The target is an NADPH-dependent FMN reductase-like domain-containing protein from Streptomycetaceae: MTHPSATRQAEVLIVCGSVRPDGHTRALTRYAAARLHDEGHQVMLWNLAEHPLPMADPAYHREPAANPDLVVRQFVAAARRADAFLLASPVYHNSYSGVLKNALDCVSMAEFTDKSVGLLAHGPRLTAVQACDHLRIVVRGLYGNCVPEQAVTTPGDYDRDDRGERRLSAPAMRARVDDLAAAVVKAARR

The starting binder is a nanobody, numbered sequentially along its chain: QLQLVESGGGLVQAGGSLRLSCTASGSTGVMGWFRQGPGKEREFVAYILSDGSSTYYADSVKGRFTISRDNAKNTLYLQMNSLKSEDTAVYYCAARPIGSVGKDVWGKGTRVTVSS

Predicted structure:
Amino acid sequence: MTHPSATRQAEVLIVCGSVRPDGHTRALTRYAAARLHDEGHQVMLWNLAEHPLPMADPAYHREPAANPDLVVRQFVAAARRADAFLLASPVYHNSYSGVLKNALDCVSMAEFTDKSVGLLAHGPRLTAVQACDHLRIVVRGLYGNCVPEQAVTTPGDYDRDDRGERRLSAPAMRARVDDLAAAVVKAARR
Amino acid sequence: QLQLVESGGGLVQAGGSLRLSCTASGSTGVMGWFRQGPGKEREFVAYILSDGSSTYYADSVKGRFTISRDNAKNTLYLQMNSLKSEDTAVYYCAARPIGSVGKDVWGKGTRVTVSS
């Protein structure tokens, strides 16, 4: 039985950039969320397939919280309150998903500056690391601080649980995601 | 045609508790509670994502109010404990259909009055 850590905890926003409700990227983010929650952190897992955002509107580029769309306002508020982020994407065309880019275009430096960011990707081969490489550029543009650790998964890292739900199962990859989550929270506490 | 119907409002003494409900006529994505007190602008109270566990609260209610949802019944709840006179307001339920961009639905509200 895990015990919550000390009185200080991080608030972590996990953005799942998949358009598939039951894909590998969703399973990856659910593992990370459960792990952070078990360690006593506040976790919000935002699945963009279930809670999509409209196309980013340049009118609110400098003040995202002024966007009148209720769900955009909630996403911006979640990002603003977060101490740290995990950004996760399937690999589409050697890069991260358009829905994830759009979500990041709905926020600004105000939400990301000096905050800790960890990157997760999933694809058919380990070349899916390219999505993480490209995301580091986007996070730099938001003045966020990516930790060096990252996790790139392939289908062989997953099985299904007793209820048939896809699950991150490979022990080495679970350890890598644990290390990533710990690094992100450690950096946020500084 | 998604419709939201709030219920559970009423008169309650300070320090008391009240549970609001909001029944949706169909499936919903993000759901939340808002309130408008006398002479004030409508303000955010809490929201909950479709997973039923990802919640967020305004600072003024954190620790006293609990948002929850029952997806099988399409029903959103707000458990309000340790009520204060400042919590007096009309409480509104709002929802975004799951997977949708752009169509928010609002209920007509339910009145909560906290007496001293």
């Amino acid at each position: 039985m895990t015990h919550p850590s000390a009185t200080r905890q991080a608030e972590v926003l996990i953005v799942c950039g998949s358009v598939r409700p039951d894909g590998h990227t969703r399973a990856l983010t659910r593992y990370a969320a459960a792990r952070l929650h078990d360690e006593g952190h506040q976790v919000m897992l935002w699945n963009l397939a279930e809670h999509p955002l409209p196309m980013a509107d340049p009118a609110y580029h400098r003040e995202p919280a002024a966007n009148p769309d209720l769900v955009v306002r909630q996403f911006v508020a979640a990002a603003r309150r977060a101490d740290a982020f995990l950004l996760a994407s399937p690999v589409y065309h050697n890069s991260y998903s358009g829905v994830l880019k759009n979500a990041l275009d709905c926020v600004s430096m105000a939400e990301f500056t000096d905050k800790s960011v960890g990157l997760l990707a999933h694809g058919p081969r380990l070349t899916a690391v390219q999505a993480c490489d490209h995301l580091r550029i986007v996070v730099r543009g938001l003045y966020g601080n990516c930790v060096p650790e990252q996790a790139v998964t392939t289908p062989g890292d997953y099985d299904r649980d007793d209820r048939g739900e896809r699950r991150l199962s490979a022990p080495a990859m679970r350890a890598r995601v644990d290390d990533l989550a710990a690094a992100v929270v450690k950096a946020a506490r500084r | 045609q998604l419709q939201l119907v709030e219920s559970g409002g009423g008169l309650v003494q300070a320090g008391g508790s009240l549970r609001l409900s909001c029944t949706a006529s169909g499936s919903t994505g993000v759901m939340g509670w808002f309130r408008q007190g006398p002479g004030k602008e409508r303000e955010f109270v809490a929201y909950i994502l479709s997973d039923g566990s990802s919640t967020y609260y305004a600072d003024s209610v954190k620790g006293r109010f609990t948002i929850s949802r029952d997806n099988a019944k399409n029903t959103l709840y707000l458990q309000m404990n340790s009520l204060k006179s400042e919590d007096t307001a009309v409480y509104y339920c709002a929802a975004r259909p799951i997977g949708s961009v752009g169509k928010d639905v609002w209920g007509k509200g339910t009145r909560v009055t906290v007496s001293s």

All structures and effects on binding described here are computed predictions, not measurements.

True or false: the variant with V30A and I98L is predicted to bind better than the starting design. True, and both changes carry forward. A30 only grazes the target's H51, against which V30 rested, while L98 keeps the packing on target E50. Elsewhere, binder S54 gains a hydrogen bond to the backbone of target L45, and binder F44 meets target Q74, although binder Y47 loses contacts. Neither change can be credited alone.

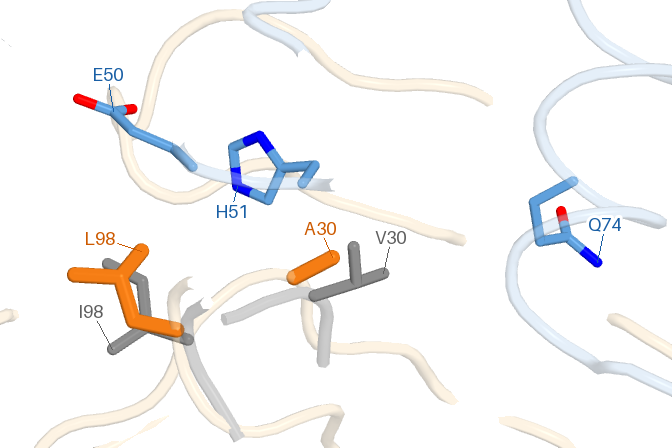
V30A and I98L, with old side chains in gray, new ones in orange, and target E50, H51 and Q74 in blue. In every panel, a dashed line is a polar contact in that particular model; the text goes by what most predictions agree on, which may be fewer bonds.

Which is modelled to bind more tightly, the A30Q variant or the best design so far? The variant, by a wide margin, so it becomes the new reference. Glutamine reaches both H51 and V71 on the target. Binder Y47 now packs against target M44 and W46 and regains a hydrogen bond to the backbone of Q74. The longer side chain probably fills a gap and steadies Y47, outweighing contacts lost by binder F44 and V101.

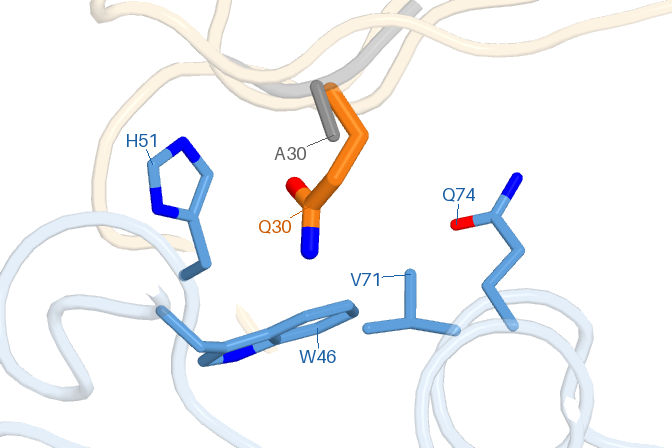
A30Q beside target W46, H51, V71 and Q74.

With S54A and T55Q, is the binder expected to hold on as well as before? No, far less well, and it cannot be placed reliably. S54 lay against target M44 and hydrogen-bonded to the L45 backbone, whereas T55 only brushed the target. Losing the serine hydroxyl is a plausible cause, but the changes are not separated.

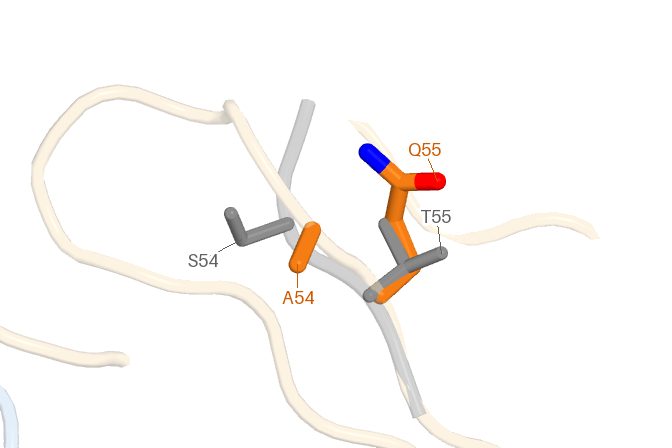
S54A and T55Q, with the old binder laid onto the new pose and no target residue close enough to draw.

Q30A with L49F: good idea or bad idea for binding? Bad idea; predicted binding drops sharply, leaving the pose uncertain. Alanine gives up the glutamine's reach to target H51 and V71, reversing the earlier gain. Phenylalanine also puts a rigid ring where L49 nestled against target M44, W46 and H51. Both may contribute.

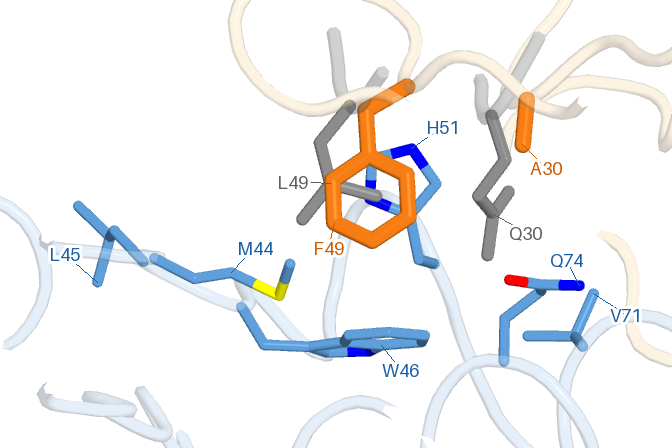
Q30A and L49F among target M44, L45, W46, H51, V71 and Q74.

Is G29Y with T55M predicted to be beneficial, detrimental or neutral? Strongly detrimental, with no dependable pose. G29 only skimmed target H51, and T55 target Q42 and M44, so lost contacts do not explain the result. The larger side chains may lack room, or the loop may need glycine's flexibility.

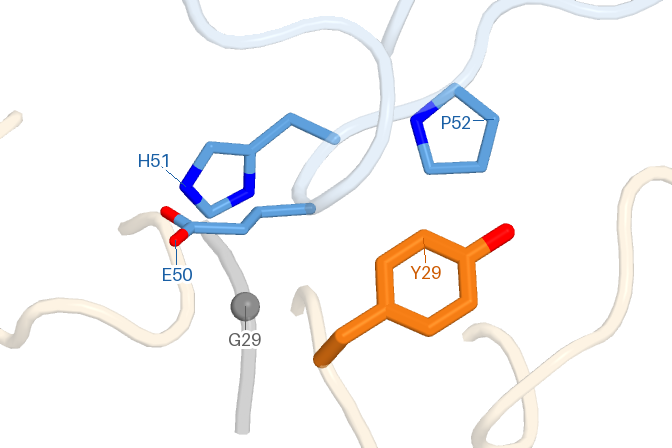
G29Y near target E50, H51 and P52.

True or false: the variant with S50H and V101Y is predicted to outperform the best design so far. False; it falls far behind and has no clear placement. S50 hydrogen-bonded to target E50 and H51, and V101 sat against target P52 and L53. Rings at these positions may be too bulky to fit against this target loop.

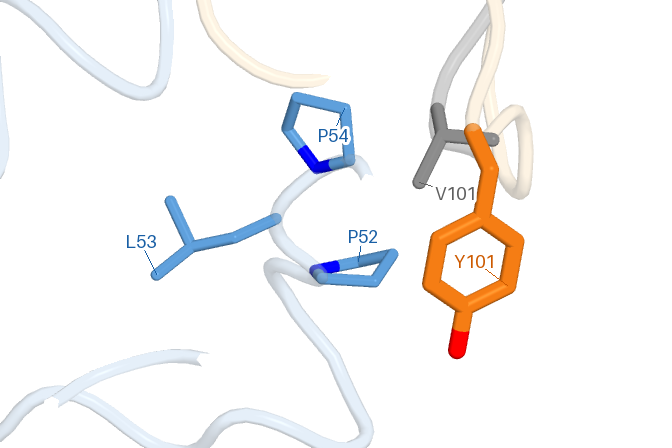
V101Y beside target P52, L53 and P54.

Compare the variant carrying L49F and T55Q with the best design so far: which has the tighter computed binding? The best design so far, by a long way. The variant's pose is unresolved. L49 was well packed against the target while T55 was peripheral, which casts suspicion on L49F without isolating it.

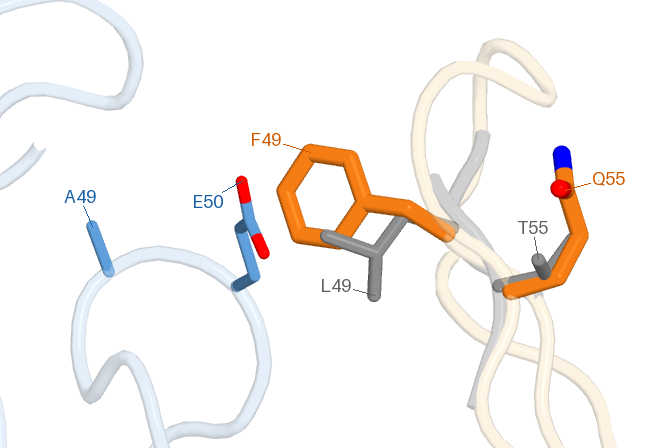
L49F and T55Q near target A49 and E50, with the old binder laid onto the new pose.

Does the S54K variant keep its predicted hold on the target? No, the hold is much weaker, and no trustworthy pose emerges. This single change shows that position 54 matters. A long, charged lysine probably cannot reproduce serine's close hydrogen bond to the backbone of the target strand at L45.

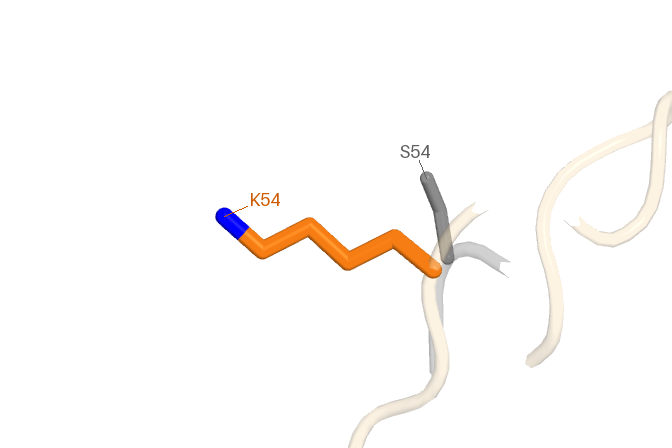
S54K, with the old binder laid onto the new pose and no target residue within drawing range.

Is G99I a good or bad idea for binding? A bad one; modelled binding falls steeply, and the binder's placement is doubtful. G99 made a backbone-to-backbone hydrogen bond with target E50. That bond needs a close approach, which glycine allows and a branched isoleucine may obstruct.

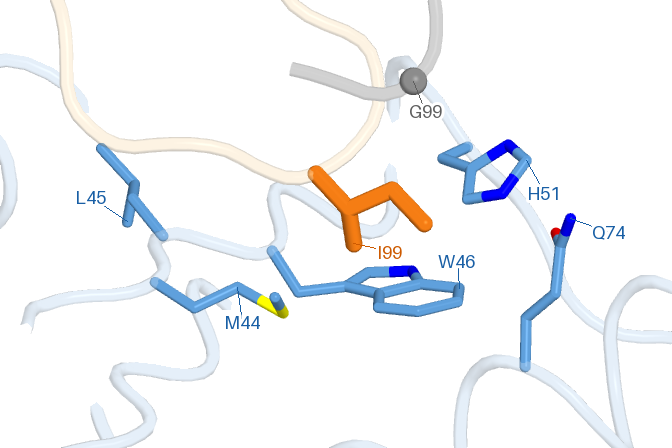
G99I with target M44, L45, W46, H51 and Q74, the old binder laid onto the new pose.

Choose one label for L49M with L98K: beneficial, detrimental or neutral. Heavily detrimental in the prediction, with no settled pose. Lysine might seem a natural partner for target E50, where L98 packed, but no benefit shows in this pair. Flexible methionine may also fit target M44, W46 and H51 less snugly than leucine. Either change could be responsible.

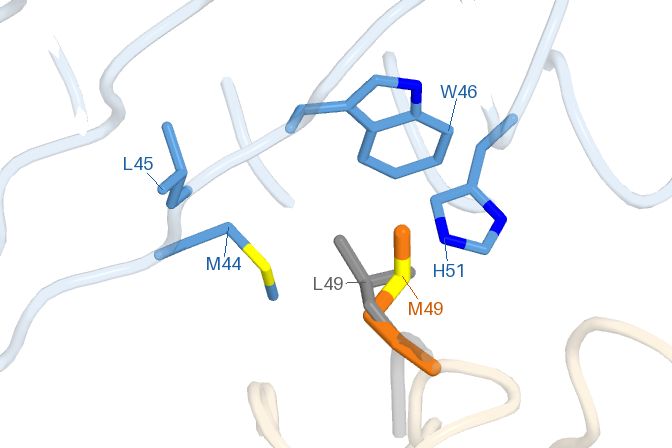
L49M beside target M44, L45, W46 and H51.

True or false: Q30L with Y47T is expected to improve binding. False; the variant does far worse. L30 contacts target L70, V71 and Q74 but leaves H51. T47 touches target L70 and hydrogen-bonds to Q74, yet loses the tyrosine's packing on M44 and W46. The hydrogen bonds from binder S50 to target E50 and from binder S54 to target L45 also disappear. New contacts on the target helix apparently cannot repay losses along its strand and loop.

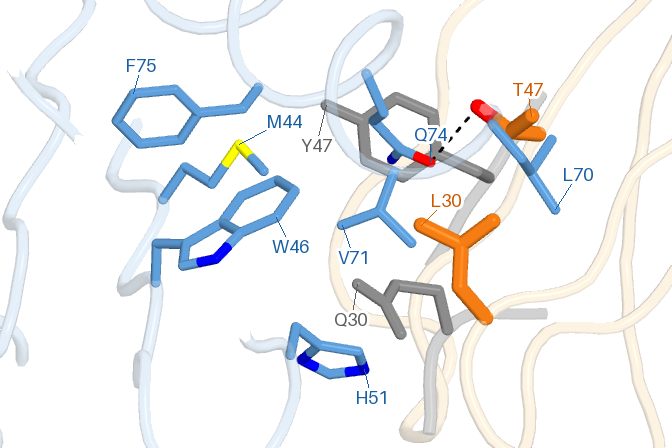
Q30L and Y47T among target M44, W46, H51, L70, V71, Q74 and F75.

Which is predicted to bind more tightly, the variant with L49F alone or the best design so far? The best design so far, by a large margin. The variant lacks a reliable pose, so this change could by itself account for both earlier setbacks that included it. The site formed by target M44, W46 and H51 seems to need leucine's shape as well as its hydrophobicity.

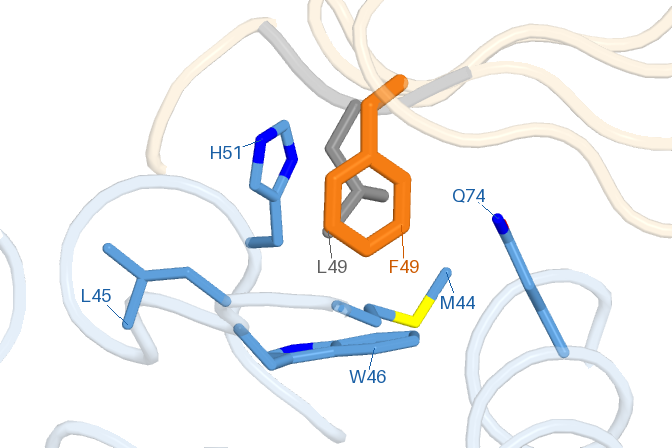
L49F beside target M44, L45, W46, H51 and Q74.

With L49K and S100G, does the modelled binder still hold on as well? No, much less well, and its position is uncertain. Lysine brings a charge to the largely nonpolar patch that L49 covered. S100 had only a glancing contact with target P52, though glycine could loosen the binder's loop, so the blame cannot be assigned.

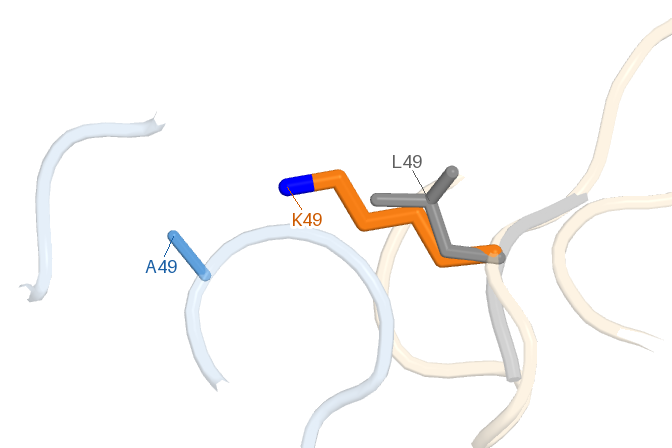
L49K near target A49, with the old binder laid onto the new pose.

G29Q with Y47N: good idea or bad? Bad; expected affinity drops greatly, with no convincing pose. Asparagine is probably too short to span target M44, W46 and Q74 as tyrosine did. Replacing G29, which hardly met target H51, may add strain to the binder's loop.

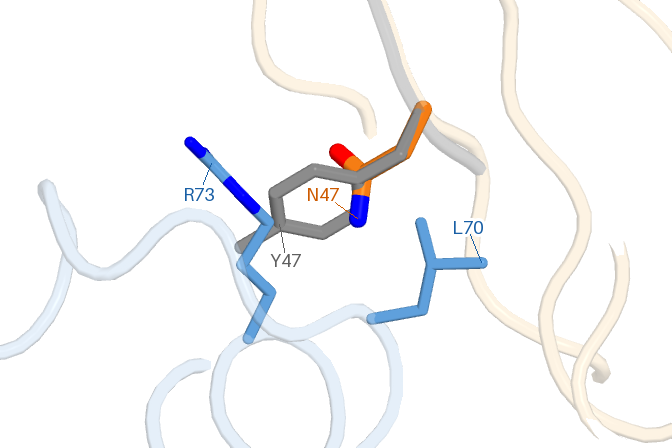
Y47N near target L70 and R73, with the old binder laid onto the new pose.

Is the computed effect of Q30G beneficial, detrimental or neutral? Strongly detrimental. Glycine loses target V71 and scarcely reaches H51. Binder Y47 also loses its packing on target M44 and W46 and its bond to the Q74 backbone, and new contacts from binder F44 and Y56 do not compensate. This resembles the A30 design and suggests again that Q30 helps seat Y47.

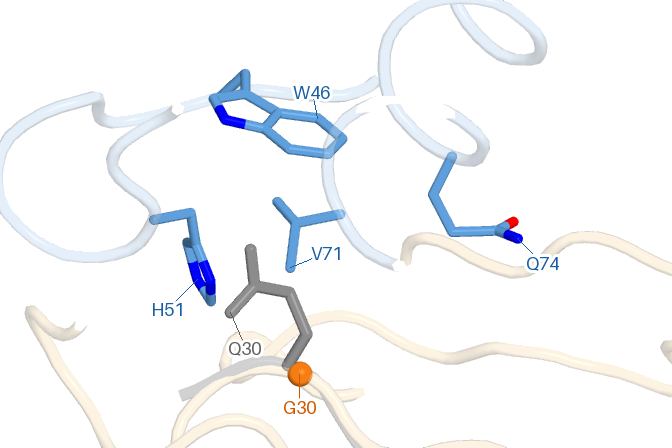
Q30G beside target W46, H51, V71 and Q74.

The best design overall is the second variant, which differs from the start by V30Q and I98L. It has a confidently modelled interface and is predicted to bind far better than the starting design.

Its sequence is: QLQLVESGGGLVQAGGSLRLSCTASGSTGQMGWFRQGPGKEREFVAYILSDGSSTYYADSVKGRFTISRDNAKNTLYLQMNSLKSEDTAVYYCAARPLGSVGKDVWGKGTRVTVSS

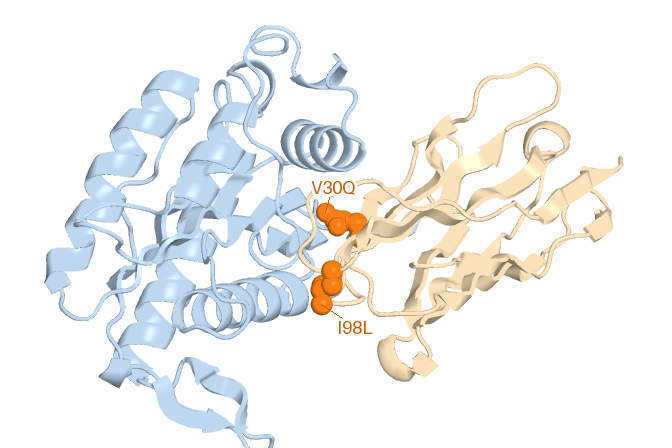
The final complex, with the target in pale blue, the binder in pale orange, and the V30Q and I98L side chains as orange spheres.

The predictions favor a binder that covers the target's M44, W46 and H51 while reaching the helix at V71 and Q74. On the binder, that means glutamine at 30, tyrosine at 47 and leucine at 49. Small residues supply close hydrogen bonds: S50 to target E50 and H51, S54 to the backbone of target L45, and G99 to the backbone of target E50. Single changes support the choices at 30, 49, 54 and 99, while those at 47 and 50, and leucine at 98, rest on paired changes.

Around this core, binder V101 packs against target P52 and L53. Binder Y56 lies along the target helix, and binder R96 and K62 form salt bridges with target D69 and E11, respectively, although no variant tests these three. The predictions argue against shrinking position 30, putting a ring at 49, or placing large side chains at 54 and 99, where the binder closely approaches the target's backbone.